A glutamate on one of the target's helices stands out in this binding site, because both CDR1 and CDR2 of the starting nanobody reach for it. The target is a GIY-YIG domain-containing protein from an Acidobacteriota bacterium.

Target sequence: MLNSTSETNETRLWTVYLIECQDGTYYCGVCLLERLELRIAEHNSGKGARYTSARYPVKLITSTKGLNKQQAYRLEYRVKKMRRDKKIACLKNYRT

Starting nanobody: EVQLVESGGGLVQAGGSLRLSCVASGISSISTYMAWYRQPPGNERDWVATIVREILLYADSVKGRFTVSRDNAKNTLYLQMNSLEPEDTATYYCWDQRPFIWGQGTLVTVSS

Computed backbone of the complex, before any changes:
């Protein structure tokens, strides 16, 4: 059981995405690849995150290809700390 | 050149119904993610309803009264609005996620 979960964690099911809010600010999040469109729709219905609930509609700028869960959360953490002008390139180039 | 054109707005008595249409042109394939927003007079634009692939989402204020649907053959998004209330008075906007564009809006006025 646990070994199967560990192997699933190596599966590249996750994405890190960057959205531009209505006020021009960026928001970085992580979700399952298959849910990316729905996650953006949640942001755009005011039900995504506290930050985006007052700043919708949001525009998807870029997202990574599939990553494992640990990679995705670590990348999200790094991107949130970056300067605005570094975020897009970081995500676009992560798995070149 | 993708364009969204809304129609079907007008003046209606409370309790009445309207069906809004949003025709998308300049698209070679149907968009999977479209939505309706509305802007009441003097207020910010609020989310109303979304279709994303097979998933339908509604604002709490319109659940059970409004239905969003799509006719893929006609590249048209619909909003069926039943049991209209004066608080539904707004300009209704069709929105497409990709490309990120708005329609011009259609005015709905619900009188008591």
């Amino acid at each position: 059981m646990l070994n199967s979960t560990s192997e699933t964690n190596e599966t590249r099911l996750w994405t890190v995405y960057l959205i531009e809010c209505q006020d021009g600010t960026y928001y970085c999040g992580v979700c399952l690849l298959e849910r990316l469109e729905l996650r953006i729709a949640e942001h755009n219905s005011g039900k995504g995150a506290r930050y985006t609930s007052a700043r919708y509609p949001v525009k998807l700028i870029t997202s990574t290809k599939g990553l494992n869960k640990q990679q995705a959360y670590r990348l999200e953490y790094r991107v949130k700390k970056m300067r605005r002008d570094k975020k897009i390139a970081c995500l676009k180039n992560y798995r070149t | 050149e993708v364009q969204l054109v809304e129609s079907g707005g007008g003046l209606v008595q409370a309790g009445g119904s309207l069906r809004l249409s949003c025709v998308a042109s300049g698209i070679s394939s149907i968009s999977t993610y479209m939505a309706w927003y509305r802007q009441p007079p003097g207020n910010e634009r609020d989310w109303v309803a979304t279709i994303v692939r097979e998933i339908l989402l509604y604002a709490d204020s319109v659940k059970g009264r409004f239905t969003v649907s799509r006719d893929n053959a006609k590249n048209t998004l619909y909003l069926q609005m039943n049991s209209l209330e004066p608080e539904d008075t707004a300009t209704y906007y069709c929105w497409d996620q990709r490309p990120f564009i708005w329609g011009q809006g259609t005015l709905v006025t619900v009188s008591s």

Residues are numbered sequentially along each chain, not by an antibody scheme. All structures are models, and each change's effect on binding is computed rather than measured.

The glutamate is target Glu37, which initially forms a hydrogen bond with binder Thr32 and a salt bridge with binder Arg53. The site continues along the helix to target Ser45 and takes in a loop and strand from Tyr56 to Lys59. Each candidate makes one replacement in the working design, the best version so far.

Binder Tyr33, in CDR1, rests against target Ile40 and Ala41 and hydrogen-bonds to Asn44 and the Ala41 backbone. What does Y33T do?

Prediction: The candidate ranks higher and becomes the working design. Thr33 gives up the tyrosine's contacts and settles against target Glu37, bonding through both backbone and side chain. Binder Trp47 and Tyr58 gain contact with target Lys47, though the like-charged binder Lys63 also comes near it. The shorter side chain may let the nanobody seat itself better on the helix.

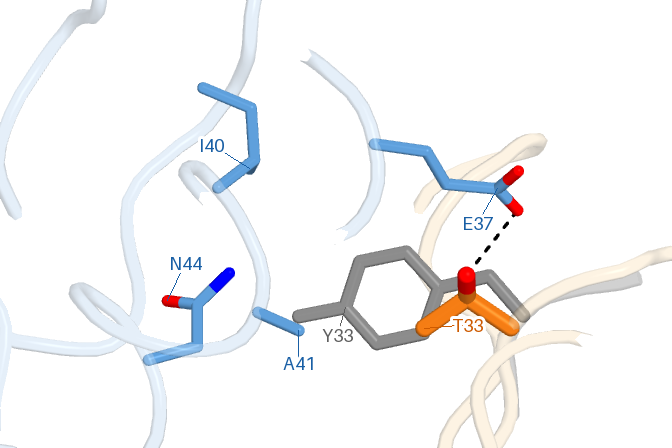
Y33T, with the old side chain in gray, the new one in orange, and target Glu37, Ile40, Ala41 and Asn44 in blue. Each close-up shows one of several predicted models, with close polar atoms joined by dashes; only those that persist from model to model count as bonds in the text.

In CDR2, binder Ile55 lies against target Leu38. How does the longer, more flexible side chain of I55M fare?

Prediction: Computed binding is essentially unchanged, and Ile55 stays. Methionine meets the same leucine, suggesting that either hydrophobic residue can cover it. Target Lys47 loses its hydrogen bond to the binder's Tyr58 backbone but is also relieved of the nearby charge of binder Lys63.

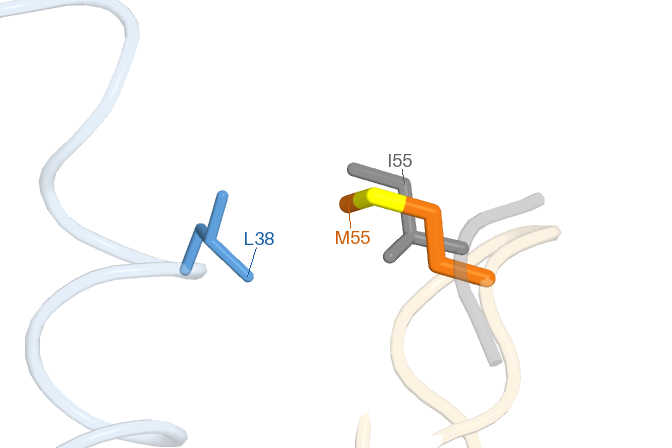
I55M beside target Leu38.

Binder Leu57, also in CDR2, only grazes target Leu38. What follows from L57V?

Prediction: This candidate comes out behind, so leucine is retained. Val57 brushes target Lys47 instead, while binder Ile55 leaves target Leu38 and the binder's Tyr58 backbone loses its bond to Lys47. Leucine may therefore help position its neighbours despite touching little itself.

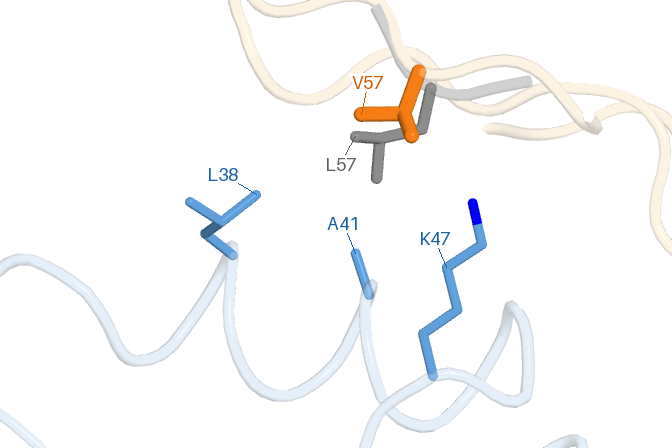
L57V with target Leu38, Ala41 and Lys47.

At the base of CDR3, binder Trp95 presses on target Asn44 and Pro57. Where does W95F, with its smaller ring, rank?

Prediction: It ranks higher, and Phe95 joins Thr33 in the working design. Phenylalanine touches the same target residues only lightly, but binder Gln97 now hydrogen-bonds to the backbone of target Glu37 and Ala41, and binder Arg98 reaches target Leu60. Binder Thr33 loses its side-chain bond to Glu37. The smaller ring plausibly gives the rest of CDR3 room to approach.

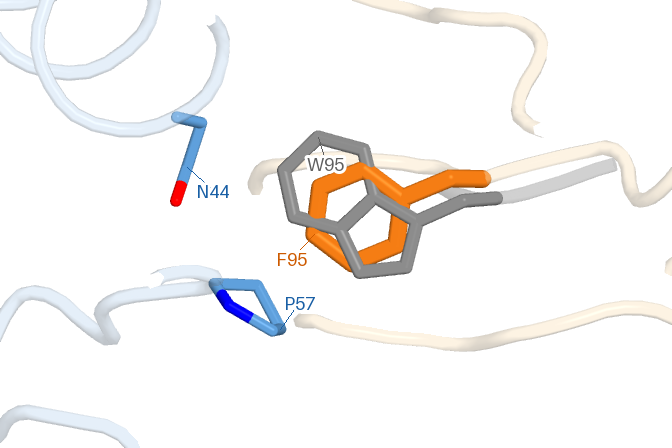
W95F next to target Asn44 and Pro57.

Binder Thr33 now makes only glancing contact with target Glu37 and Ala41. What happens when T33S removes its methyl group?

Prediction: Computed binding goes down, and threonine stays. Ser33 sits against target Glu37 and bonds to it through its own backbone, while binder Arg98 leaves target Leu60. These contacts do not readily explain the decline, though threonine's branch might help shape CDR1.

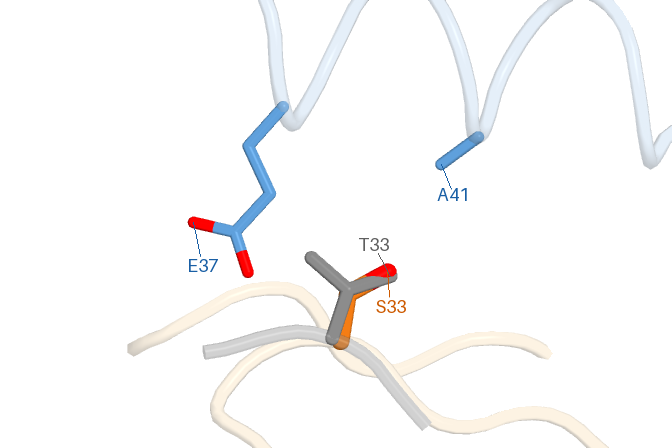
T33S near target Glu37 and Ala41.

Binder Val52, in CDR2, leans on target Glu37 and Leu38. How does the small, polar replacement V52S compare?

Prediction: The two rank about level, so the working design keeps valine. Ser52 merely skims target Leu38. Elsewhere, the binder's Trp47 backbone gains a hydrogen bond to target Tyr56, and binder Arg98 loses target Leu60. Close packing at position 52 seems dispensable, or its loss may be offset by the new bond.

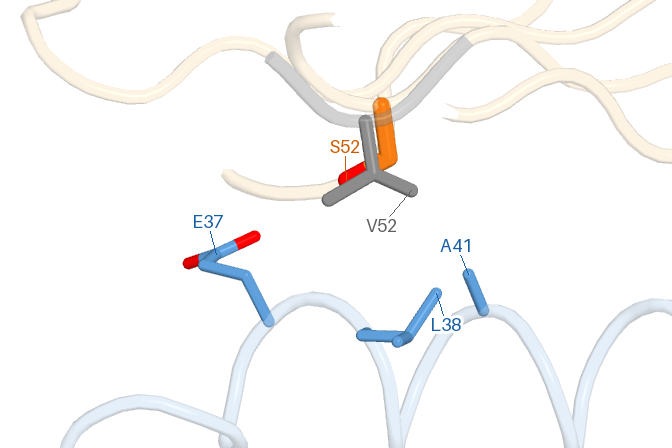
V52S with target Glu37, Leu38 and Ala41.

In CDR3, binder Phe100 spreads across target Pro57, Val58 and Lys59. What is the effect of introducing a negative charge with F100E?

Prediction: The replacement is expected to reduce affinity sharply and is discarded. Glu100 keeps only faint contact with target Val58 and Lys59 and forms no salt bridge to the lysine. Binder Thr33 regains its bond to target Glu37, to no avail. The patch probably favors a nonpolar partner, since a proline ring and a lysine's long stem both offer hydrocarbon surface.

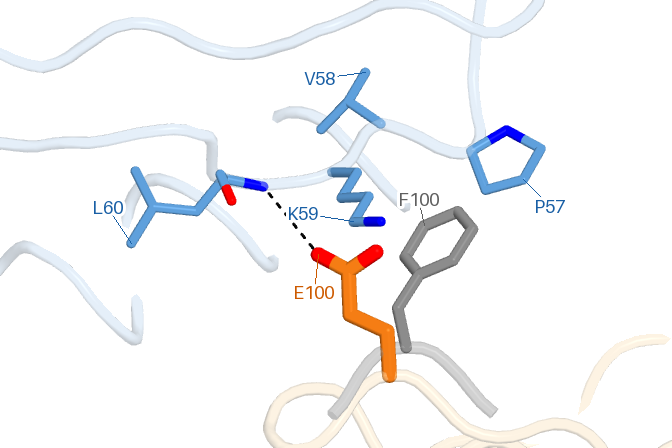
F100E alongside target Pro57, Val58, Lys59 and Leu60.

Binder Tyr58, in CDR2, has marginal contact with target Lys47. What comes of removing its side chain with Y58G?

Prediction: Computed binding holds steady, and Tyr58 remains. Glycine still brushes target Lys47, and binder Thr33 bonds to target Glu37. The ring appears to add little, consistent with this position's earlier hydrogen bond coming from its backbone.

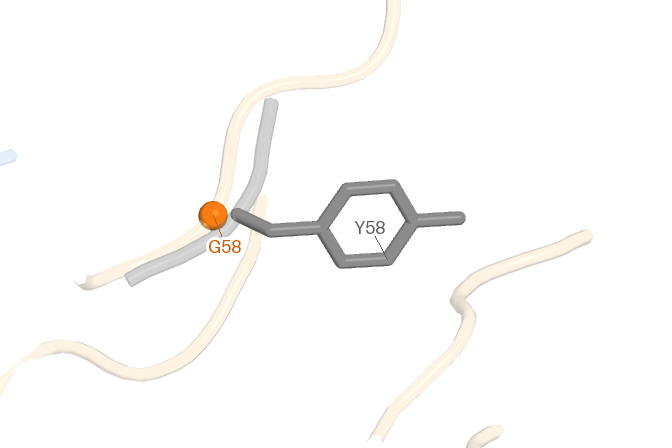
Y58G, with no target residue close enough to be drawn.

F100W enlarges the binder ring that covers target Pro57, Val58 and Lys59. How does this candidate do?

Prediction: It ranks lower, leaving Phe100 in place. Trp100 still lies on target Pro57 and Lys59 and trades packing against Val58 for a hydrogen bond to that residue's backbone. Binder Thr33 also engages target Glu37 more closely. The contacts offer no clear cause, but the indole may be too bulky for a comfortable fit.

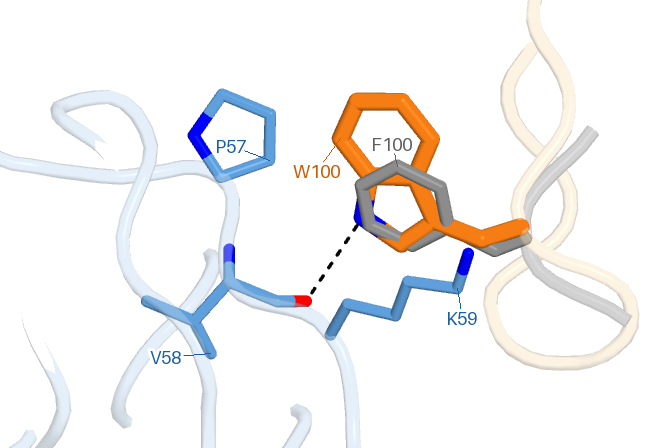
F100W with target Pro57, Val58 and Lys59.

Binder Phe95 lightly touches target Asn44 and Pro57. What does F95H, a change to a smaller, polar ring, bring?

Prediction: Histidine comes out behind and is not adopted. It has no lasting contact with the target, although binder Thr33 recovers its bond to target Glu37. The imidazole may be too small or too polar for the space phenylalanine fills.

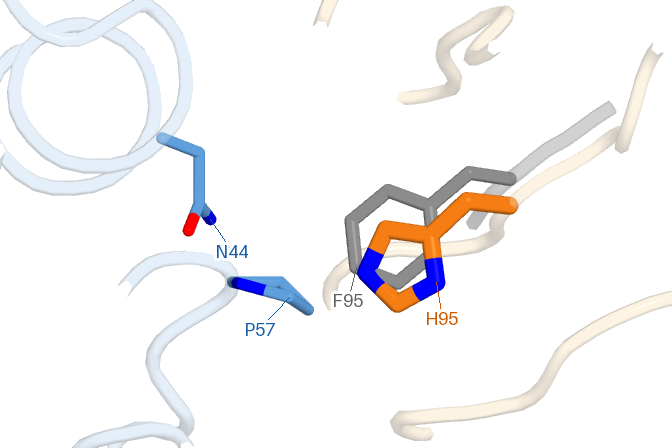
F95H near target Asn44 and Pro57.

Binder Arg98, in CDR3, rests on target Leu60. What happens when R98L makes this position hydrophobic?

Prediction: Expected affinity is about the same, and arginine is kept. Leu98 finds no stable partner on the target, while binder Thr33 closes in on target Glu37 and hydrogen-bonds to it. Either the Leu60 contact is worth little or the shift in CDR1 makes up for it.

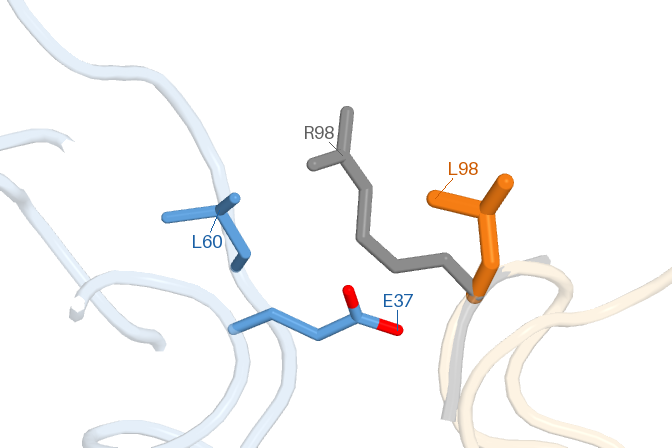
R98L with target Glu37 and Leu60.

F95T puts a short, hydroxyl-bearing side chain where the binder's phenyl ring skims target Asn44 and Pro57. How does it rank?

Prediction: It ranks far lower and is set aside. Thr95 makes no persistent target contact, and binder Gln97 loses both its packing on target Ile40 and its bonds to the backbone of Glu37 and Ala41. Binder Thr33 bonds to Glu37 without rescuing the candidate. Phe95 may act as a support that holds Gln97 against the helix.

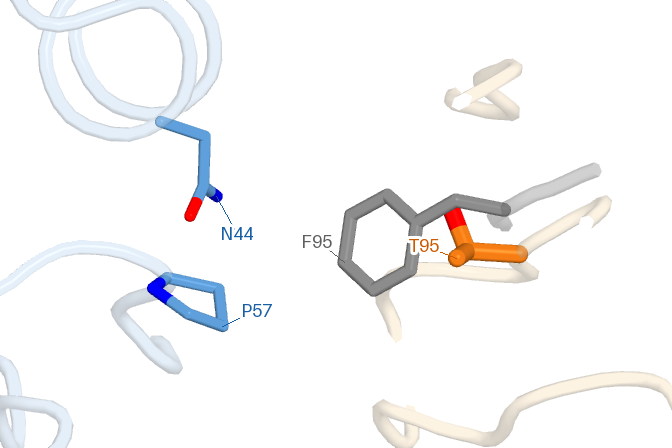
F95T beside target Asn44 and Pro57.

And F95L, which keeps the binder residue facing target Asn44 and Pro57 hydrophobic but removes its ring?

Prediction: Computed binding goes down steeply, so Phe95 stays. Leu95 has no steady hold on the target, and binder Gln97 bonds to target Asn44 while losing the backbone of Glu37 and Ala41. Hydrophobicity alone seems insufficient. Taken together, the variants suggest that this position needs a flat ring, with phenylalanine the closest match in size and polarity.

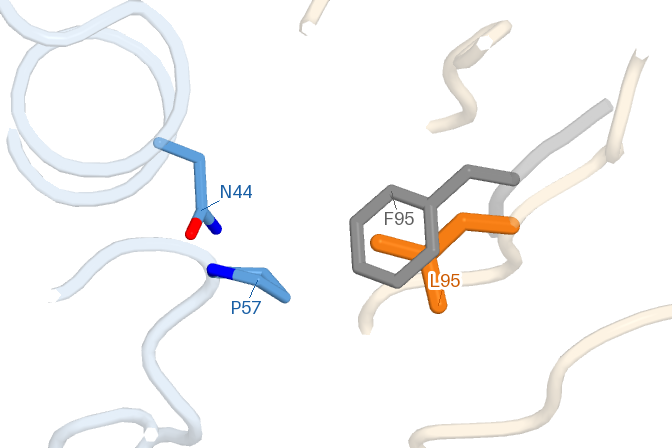
F95L with target Asn44 and Pro57.

Binder Gln97, in CDR3, lies against target Ile40 and Ala41 and hydrogen-bonds to the backbone of Glu37 and Ala41. What does Q97L change?

Prediction: Leucine is expected to reduce affinity and is not carried forward. It keeps the contact with target Ile40, but its side chain cannot form hydrogen bonds, which is the likely cost. Binder Arg98 also loses target Leu60, while binder Thr33 regains its bond to Glu37.

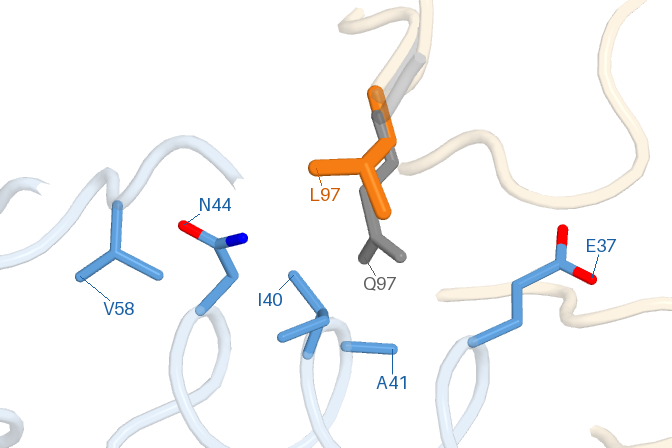
Q97L among target Glu37, Ile40, Ala41, Asn44 and Val58.

F100V places a compact, branched side chain where binder Phe100 meets target Pro57, Val58 and Lys59. What is the result?

Prediction: The ranking hardly moves, and the working design retains phenylalanine. Val100 still contacts target Pro57 and Lys59. Hydrogen bonds also appear from binder Thr33 to target Glu37 and from the binder's Arg45 backbone to target Tyr56. Position 100 apparently needs a nonpolar side chain of moderate size, whether aromatic or not.

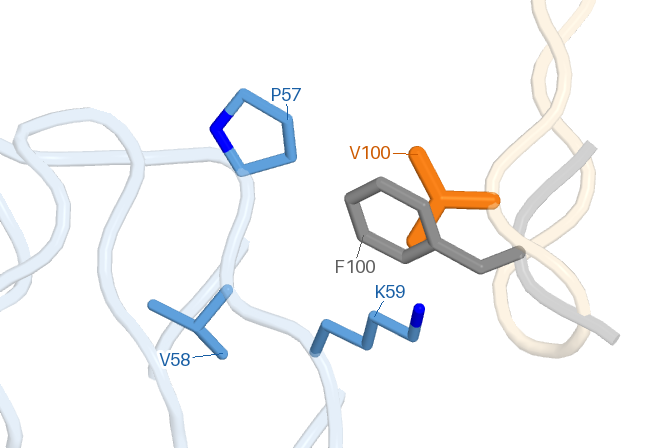
F100V next to target Pro57, Val58 and Lys59.

Q97N keeps the amide but shortens the binder side chain that reaches target Glu37, Ile40 and Ala41. How does it compare?

Prediction: Asparagine comes out behind, so Gln97 remains. Asn97 leaves the helix and bonds to the backbone of target Val58. Binder Thr33 gains contact with target Glu37, and binder Arg98 loses target Leu60. Read alongside Q97L, this suggests that both glutamine's amide and its reach matter.

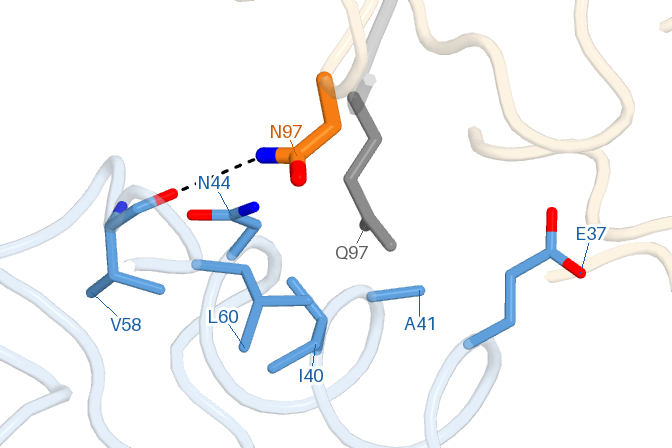
Q97N with target Glu37, Ile40, Ala41, Asn44, Val58 and Leu60.

Binder Pro99, in CDR3, has no sustained contact with the target. What does P99L do?

Prediction: Computed binding goes up, and Leu99 enters the working design. Leucine has no sustained target contact either. Binder Thr33 settles against target Glu37 with backbone and side-chain hydrogen bonds, while binder Arg98 leaves target Leu60. Much the same shift accompanies R98L without benefit, so contacts alone do not explain the gain. Removing proline's backbone constraint may let CDR3 adopt a more favorable shape.

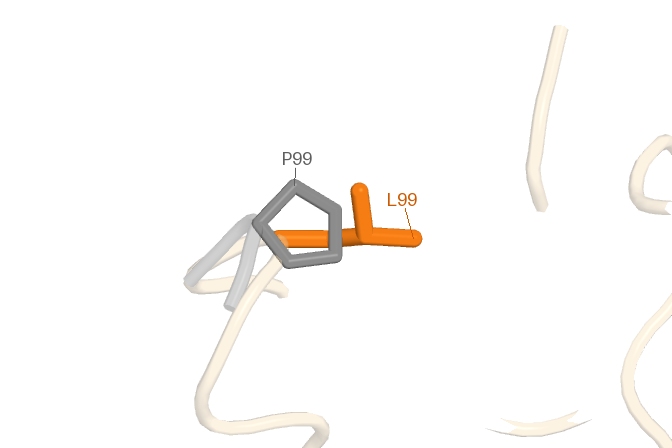
P99L, with no target residue near enough to be shown.

The best design overall combines Y33T, W95F and P99L. It ranks far higher than the starting nanobody, and its interface is predicted with confidence.

Final sequence: EVQLVESGGGLVQAGGSLRLSCVASGISSISTTMAWYRQPPGNERDWVATIVREILLYADSVKGRFTVSRDNAKNTLYLQMNSLEPEDTATYYCFDQRLFIWGQGTLVTVSS

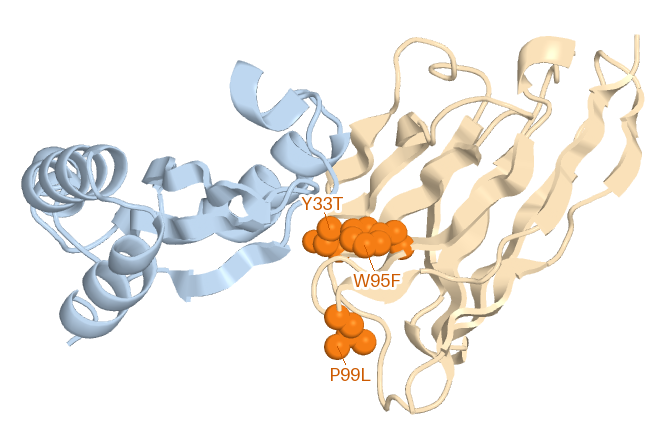
The whole final complex, with the target in pale blue, the binder in pale orange, and the side chains changed by Y33T, W95F and P99L as orange spheres.

Against this target, the predictions favor polar groups along the helix and mostly nonpolar cover around Pro57. Target Glu37 takes hydrogen bonds from binder Thr32 and Thr33 and a salt bridge from binder Arg53, with threonine preferred to tyrosine or serine at 33. Binder Gln97 supplies an amide long enough to reach the helix backbone and target Asn44. Binder Val52 and Ile55 cover target Leu38, while the binder's framework aromatics complete the surface: Tyr37 on target Asn44 and Tyr56, Trp47 on target Ser45 and Lys47, and Trp102 on target Pro57.

At binder position 100, the predictions favor phenylalanine or valine and argue against tryptophan and especially glutamate. They also favor several binder residues that touch little but probably shape the loops: Leu57, Phe95 and Leu99. Binder positions 52, 55, 58 and 98 tolerate the replacements tried. The other changes to avoid are valine at 57, a shorter or nonpolar side chain at 97, and a larger or more polar ring at 95, where losing the ring altogether carries a particularly large predicted cost.